# Substitutions in a nanobody against the GRAM domain of sterol 3-beta-glucosyltransferase

The site on the GRAM domain of Glomerella lagenarium sterol 3-beta-glucosyltransferase mixes hydrophobic, acidic and basic side chains across several strands and loops. A binder has to cover the nonpolar surface without burying charges that lack partners. Here the binder is a nanobody (VHH). All structures and outcomes come from computation, with no experimental measurement.

Target sequence: RFRAHFALPETEKLQATYFGHILRVLPLYGKIYISDKSFCFRSLLPGTRTKLILPLKDIENVDKEKGFRFGYSGLVVVIRGHEEIFFEFGQAEVRDDCAVTLLQ

Starting nanobody: QVQLVESGGGVVQPGRSLRLSCAASGFTFSGYYTGWYRQAPGKQRELVASITAIRGRPYYADSVKGRFTISRDNSKNTMYLQMNSLKPEDTAVYYCAKLELDIWVGGEHVWGQGTQVTVSS

Predicted structure:
């Protein structure tokens, strides 16, 4: 369950989930969870433990880009404090929907 | 094992330039948020410049903007800080770092040992 994966308050309401890859050294397949207050990701690739919990209020903006891999669509989440996180999606429609959800 | 090794520090006159290097082992700079901090005697360690994972977008503290340039060479797995128009207030120990903001579960910052930069006439 969403709350169990991230130890978030019971009062946070899950709004959407998306599958995609986070880019660090290598693309890591995983699941994005967007609640009314948080943007979260956990890797689903066996043997990996990449996980993040990002308060929505700390997101400065999102940028759409081409993915690094051919045919992929990129979404860059820009964070207050100058970090950014690059996600790739196999379908531009999924990337676009995720971006709309984050901007609401 | 993740390691960061700084080099290029020294004593220089005001208005001169230095280029700091940070060689990394155990990880690849392009995949991580990394940067340079400095600490002068009696002061807190402060961020000087950073560079984002993947896209490589730089950030600079106001006190160094226009004078310092952060970059990396992914083929050499090395990060650089070009410091131009140095001032006495730039005197500090400079550290490179692999930065793990608290949004990353289980992440910890990794620091190099530091390199001294002294700007004096």
């Amino acid at each position: 369950r969403f709350r169990a994966h991230f130890a978030l308050p019971e009062t946070e309401k899950l709004q959407a989930t998306y599958f995609g890859h986070i880019l660090r050294v290598l693309p890591l397949y995983g699941k994005i969870y967007i609640s009314d207050k948080s943007f979260c990701f956990r890797s689903l690739l066996p043997g990996t433990r990449t996980k993040l919990i990002l308060p929505l209020k700390d997101i400065e903006n999102v940028d759409k880009e081409k993915g690094f891999r051919f045919g992929y669509s990129g979404l860059v989440v820009v964070i207050r404090g100058h970090e950014e996180i690059f996600f790739e999606f196999g379908q531009a429609e999924v990337r676009d929907d995720c971006a709309v959800t984050l901007l609401q | 094992q993740v390691q960061l090794v700084e080099s290029g520090g020294g004593v220089v006159q005001p208005g001169r330039s230095l280029r700091l290097s940070c060689a990394a082992s155990g990880f690849t700079f392009s995949g991580y948020y990394t940067g340079w901090y400095r600490q002068a005697p009696g002061k807190q360690r402060e961020l000087v410049a950073s560079i984002t994972a993947i896209r490589g977008r730089p950030y600079y503290a106001d006190s160094v903007k226009g004078r310092f340039t952060i970059s990396r060479d992914n083929s050499k797995n090395t990060m650089y800080l070009q410091m131009n128009s140095l001032k006495p207030e730039d005197t500090a120990v400079y550290y490179c770092a692999k930065l793990e903001l608290d949004i990353w579960v289980g992440g910890e910052h990794v620091w190099g040992q530091g390199t001294q930069v002294t700007v004096s006439s």

Numbering is sequential along each chain and follows no antibody scheme. Each step makes substitutions in the baseline, the best nanobody so far.

## Step 1: W to F at position 104

In CDR3, W104 lies against target I22, R24, T50, L52 and I85 and hydrogen bonds to target E83. After the substitution, the predicted affinity is about the same, and the baseline stays.

Phenylalanine keeps the packing but has no donor for E83. Binder Y33 also loses its hold on target G81 and H82. The contacts do not explain why these losses cost so little.

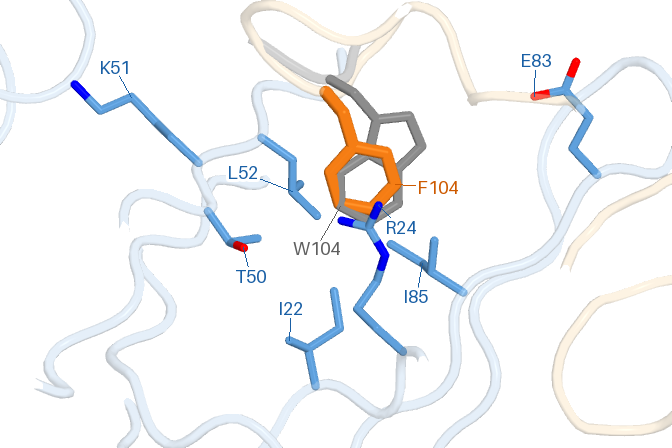
W to F at position 104, with the old side chain gray, the new one orange, and target residues including I22, L52 and E83 blue. In every panel, a dashed line is a polar contact in that particular model; the discussion ignores those that don't recur across predictions.

## Step 2: A to G at position 53, I to F at position 54, L to P at position 101

In CDR2, A53 grazes target E84, and I54 contacts target L23, R24, F68 and F86. In CDR3, L101 rests on target E83. With these substitutions, the nanobody is predicted to bind more tightly, and all three enter the baseline.

G53 makes no lasting contact, F54 keeps the old partners except target F86, and P101 still meets E83. No new contact explains the gain. Glycine and proline may alter loop shape, but this step isolates none of the three.

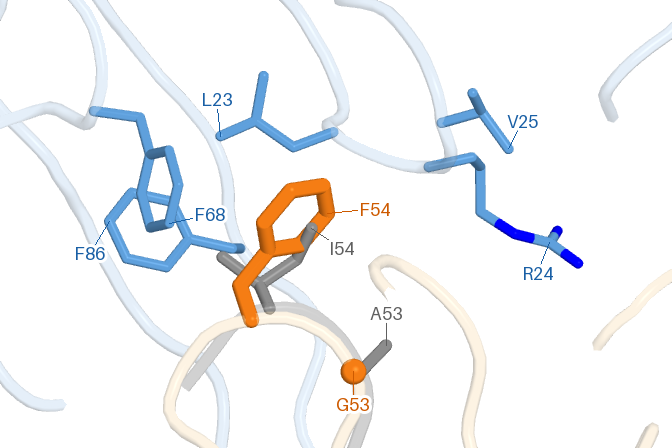
I to F at position 54 and A to G at position 53, with target L23, R24, F68 and F86.

## Step 3: W to F at position 104

W104 has its original neighbors and its hydrogen bond to target E83. The substitution leaves the nanobody a weaker predicted binder and is dropped.

The packing survives, while the E83 bond and binder Y33's contacts with target G81 and H82 disappear. Those losses are tolerated in step 1, so their cost seems to depend on the surrounding loops.

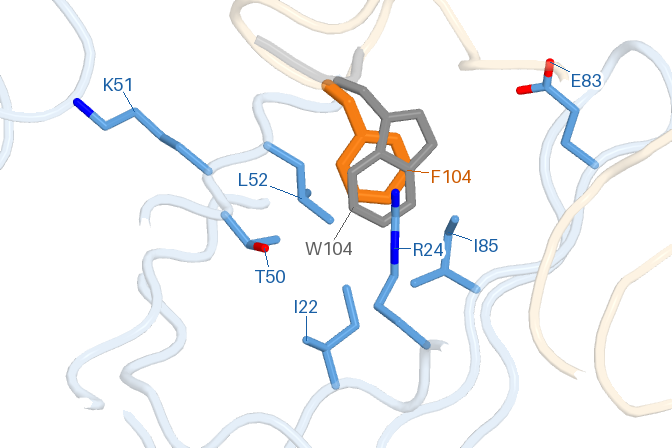
W to F at position 104, beside target I22, R24, L52 and E83.

## Step 4: P to K at position 101

P101 sits against target E83. The lysine variant probably binds about equally in the model, and proline stays.

K101 only brushes E83 and forms no salt bridge despite the opposite charge. This suggests that proline's rigidity is not essential here.

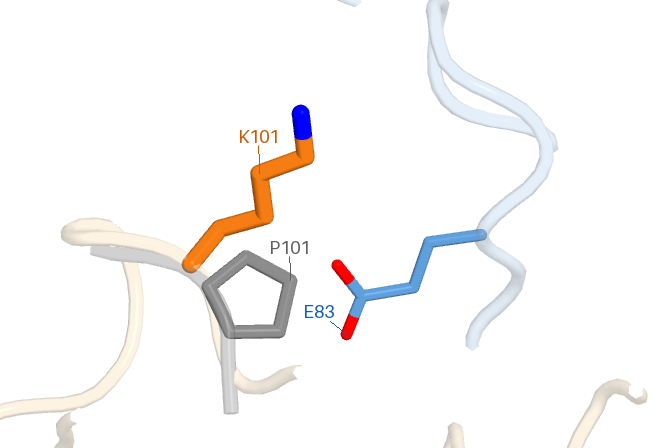
P to K at position 101, with target E83.

## Step 5: V to P at position 105

In CDR3, V105 touches target K51 and I53 and shares a backbone hydrogen bond with K51. The computed interface for the variant is likely worse than the baseline's, so valine stays.

P105 retains only the I53 contact. Proline lacks an amide hydrogen and restricts the backbone, which probably disrupts pairing with the target strand.

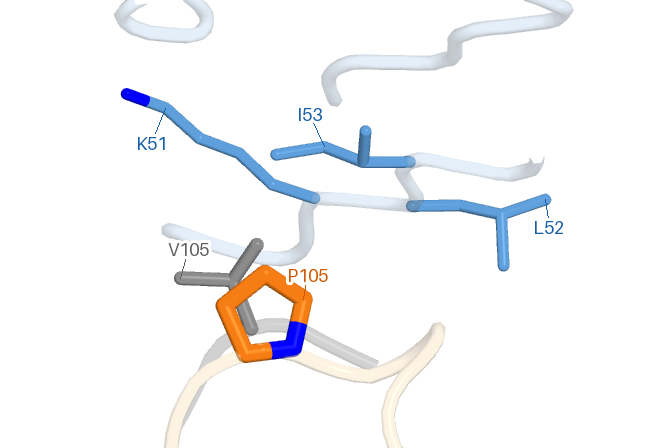
V to P at position 105, along target K51, L52 and I53.

## Step 6: I to V at position 103

In CDR3, I103 lies along target L52, I53 and L54, with a backbone hydrogen bond to I53. Predicted binding after the substitution remains comparable, and the baseline is unchanged.

V103 keeps all these contacts, so isoleucine's extra carbon appears to add little.

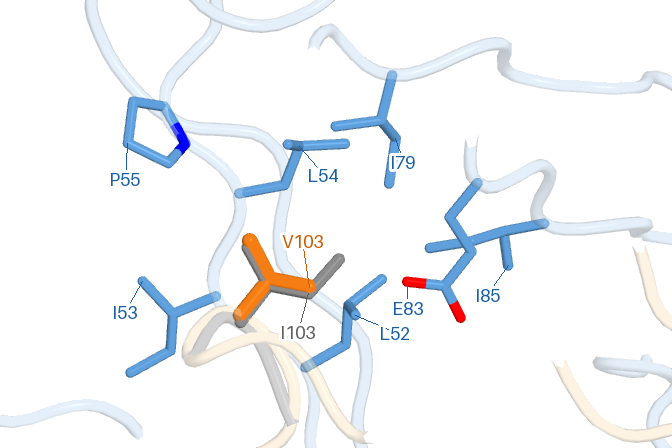
I to V at position 103, near target L52, I53 and L54.

## Step 7: F to I at position 54

F54 contacts target L23, R24 and F68. After the return to isoleucine, the predicted affinity is higher, and this variant becomes the baseline.

I54 regains target F86, suggesting that the smaller, branched side chain fits this hydrophobic patch better. Only G53 and P101 now differ from the start, so the gain in step 2 traces to one or both of them.

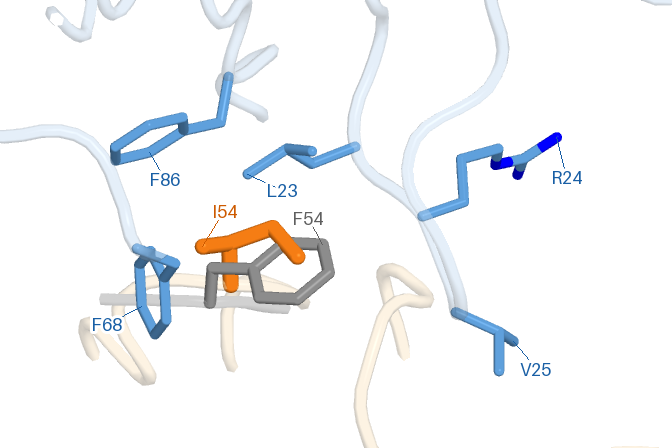
F to I at position 54, among target L23, R24, F68 and F86.

## Step 8: W to F at position 104

W104 now presses against target E83 as well as bonding to it, and keeps its other neighbors. With phenylalanine in place, the nanobody is predicted to bind far more loosely. Tryptophan stays.

F104 loses target E83 and I85, and binder Y33 again releases target G81 and H82. The indole may help organize the interface beyond its own contacts.

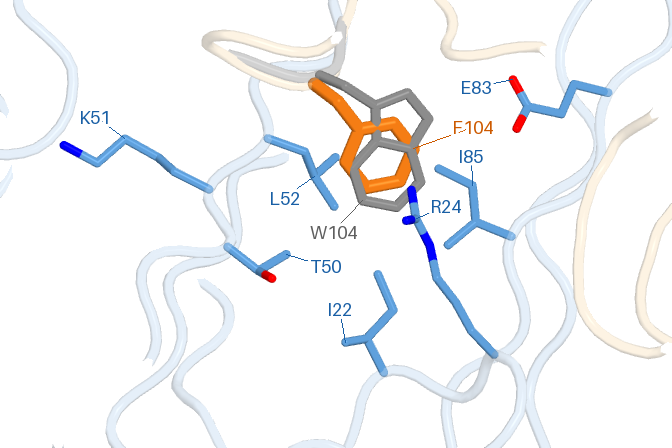
W to F at position 104, with target I22, L52, E83 and I85.

## Step 9: G to F at position 31, I to P at position 54, W to F at position 104

In CDR1, G31 scarcely reaches target R24 and V25. I54 covers target L23, R24, F68 and F86, and W104 bonds to target E83. The substitutions leave the nanobody a much weaker predicted binder, and none is kept.

F31 settles against target R24, V25 and F68, while P54 gives up L23 and R24 and F104 loses E83. The change at 104 is very costly alone on this baseline and could account for the drop. The effects of the other two remain unresolved.

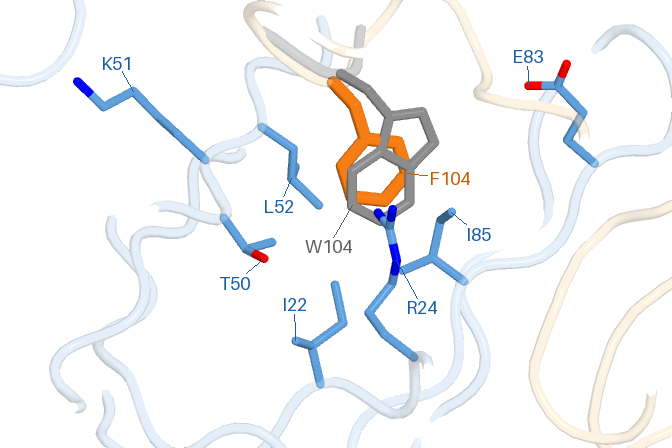
W to F at position 104, near target R24, T50, L52 and E83.

## Step 10: I to Y at position 103

I103 runs beside target L52, I53 and L54, paired with the I53 backbone. The tyrosine variant probably binds better in the model and becomes the baseline.

Y103 keeps the backbone bond, reaches target I79, E83 and I85, and hydrogen bonds to E83. A large ring tipped with a hydroxyl plausibly suits this spot, where nonpolar side chains border a carboxylate.

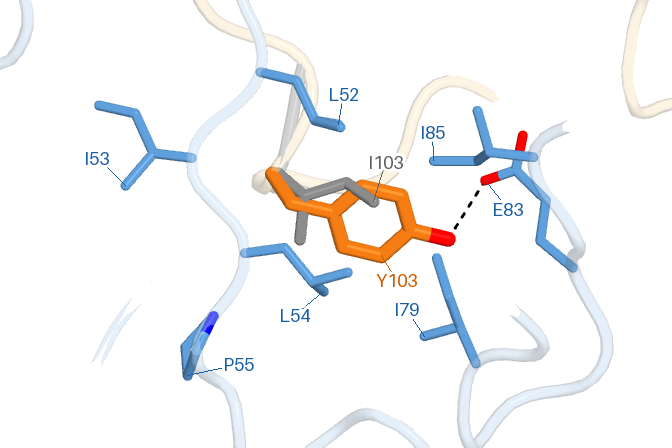
I to Y at position 103, with target L52, L54, I79, E83 and I85.

## Step 11: Y to I at position 59, P to T at position 101, V to F at position 105

In CDR2, Y59 leans on target H82. P101 now only skims target E83, and V105 holds target K51 and I53. The computed interface for the variant is likely far worse than the baseline's, and all three substitutions are discarded.

The nanobody cannot be placed reliably on the target, so there are no contacts to interpret, and no single substitution can be blamed.

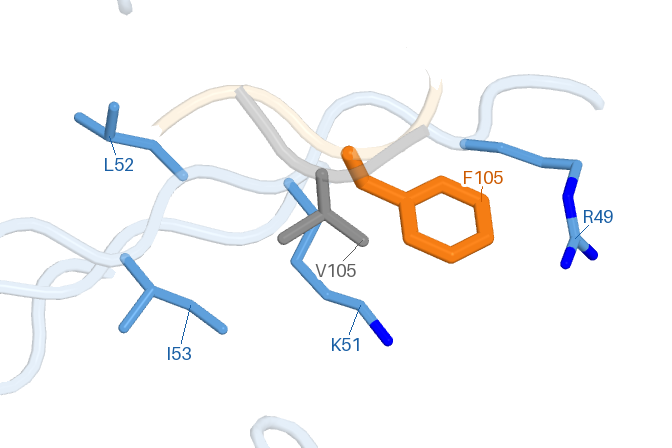
V to F at position 105, with target R49, K51, L52 and I53.

## Step 12: Y to R at position 33

In CDR1, Y33 hydrogen bonds to the backbone of target G81 and touches target H82 and E83. Predicted binding after the substitution deteriorates sharply, so tyrosine stays.

R33 bonds to the G81 and H82 backbones and forms a salt bridge with E83. However, binder Y103 and W104 both lose their hydrogen bonds to E83. Arginine may be competing with them for the same carboxylate.

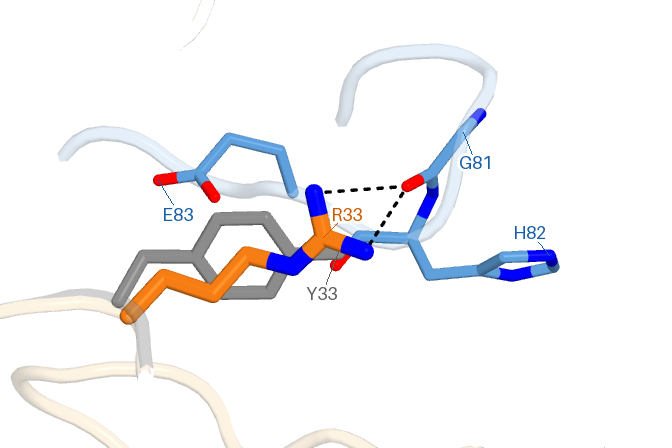
Y to R at position 33, beside target G81, H82 and E83.

## Step 13: Y to N at position 59

Y59 touches only target H82. After the substitution, the predicted affinity is about the same, and the baseline stays.

N59 still meets H82, and the backbones of binder R57 and P58 gain hydrogen bonds to it without a net benefit. An aromatic ring seems unnecessary here.

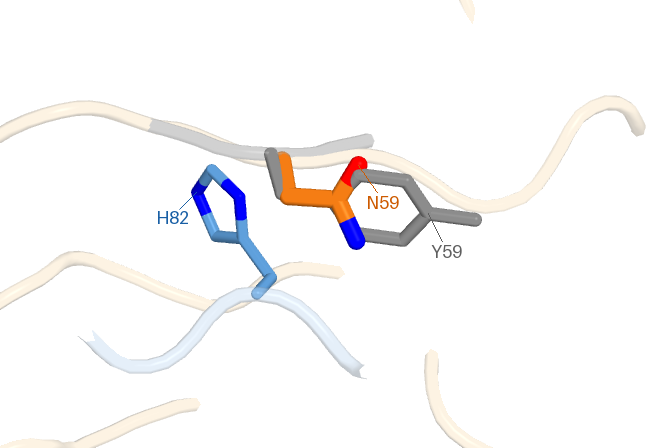
Y to N at position 59, with target H82.

## Step 14: W to F at position 104

W104 contacts target I22, R24, L52 and I85 and, like binder Y103, hydrogen bonds to target E83. With the substitution, the nanobody is predicted to bind more loosely, and tryptophan is retained.

F104 loses E83 and I85, and binder Y33 parts from target G81 and H82. Tyrosine at 103 apparently does not make the indole dispensable.

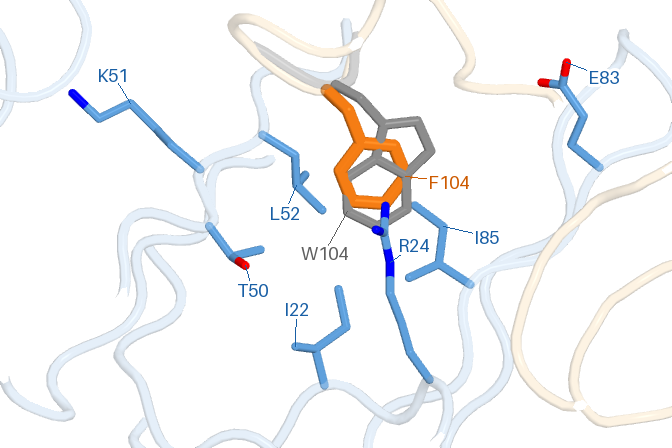
W to F at position 104, among target I22, R24, E83 and I85.

## Step 15: I to F at position 54

I54 sits among target L23, R24, F68 and F86. The substitution leaves the nanobody a much weaker predicted binder and is dropped.

F54 misses F68, binder R55 loses packing against target E65 and F86, and binder Y33 loses its bond to target G81. As on the earlier baseline, the ring reaches only part of the patch, which suggests a poor match in shape.

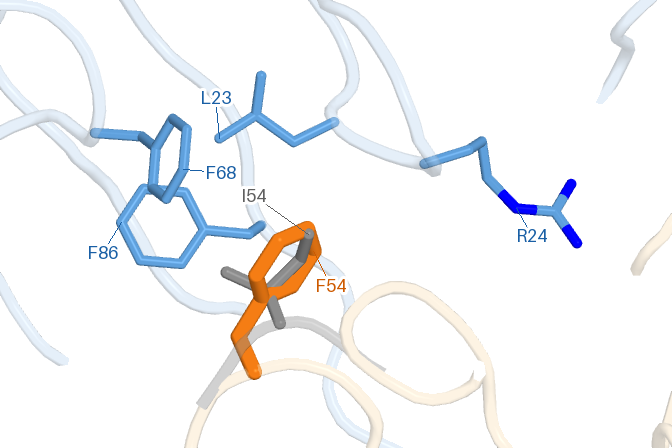
I to F at position 54, with target L23, R24, F68 and F86.

## The resulting design and what the target favors

The best design is the baseline from step 10, carrying A to G at position 53, L to P at position 101 and I to Y at position 103. It is predicted to bind far better than the start, with a confidently modelled interface.

Final nanobody: QVQLVESGGGVVQPGRSLRLSCAASGFTFSGYYTGWYRQAPGKQRELVASITGIRGRPYYADSVKGRFTISRDNSKNTMYLQMNSLKPEDTAVYYCAKLEPDYWVGGEHVWGQGTQVTVSS

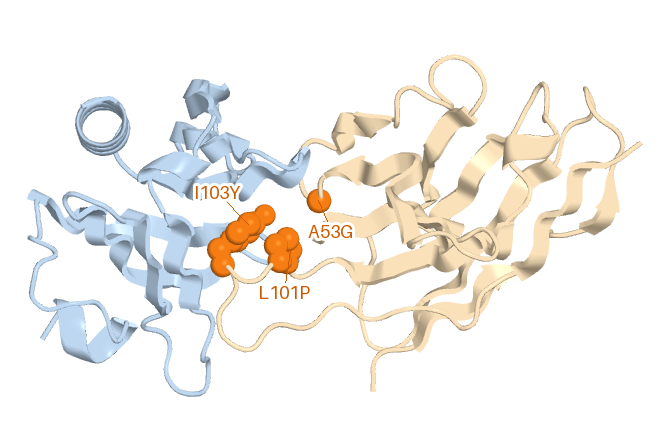
The whole final complex, with the target pale blue, the binder pale orange and the side chains that differ from the start as orange spheres.

The predictions favor a CDR3 whose backbone at positions 103 and 105 pairs with target I53 and K51. Tyrosine at 103 and tryptophan at 104 cover nonpolar surface while bonding to target E83, with binder Y33 alongside. The preference for tryptophan holds on every baseline tested except the starting one.

In CDR2, they favor isoleucine at 54, reaching both target F68 and F86. Glycine at 53 and proline at 101 help as a pair, although lysine is tolerated at 101, as is asparagine at 59. Binder R55 forms salt bridges with target D63, E65 and E84, binder T52 bonds to target E84, and binder E100 pairs with target R24, but these positions remain untested.

The predictions disfavor proline at 105, phenylalanine at 54 or 104, and arginine at 33, whose new salt bridge comes with the loss of CDR3's hydrogen bonds to target E83.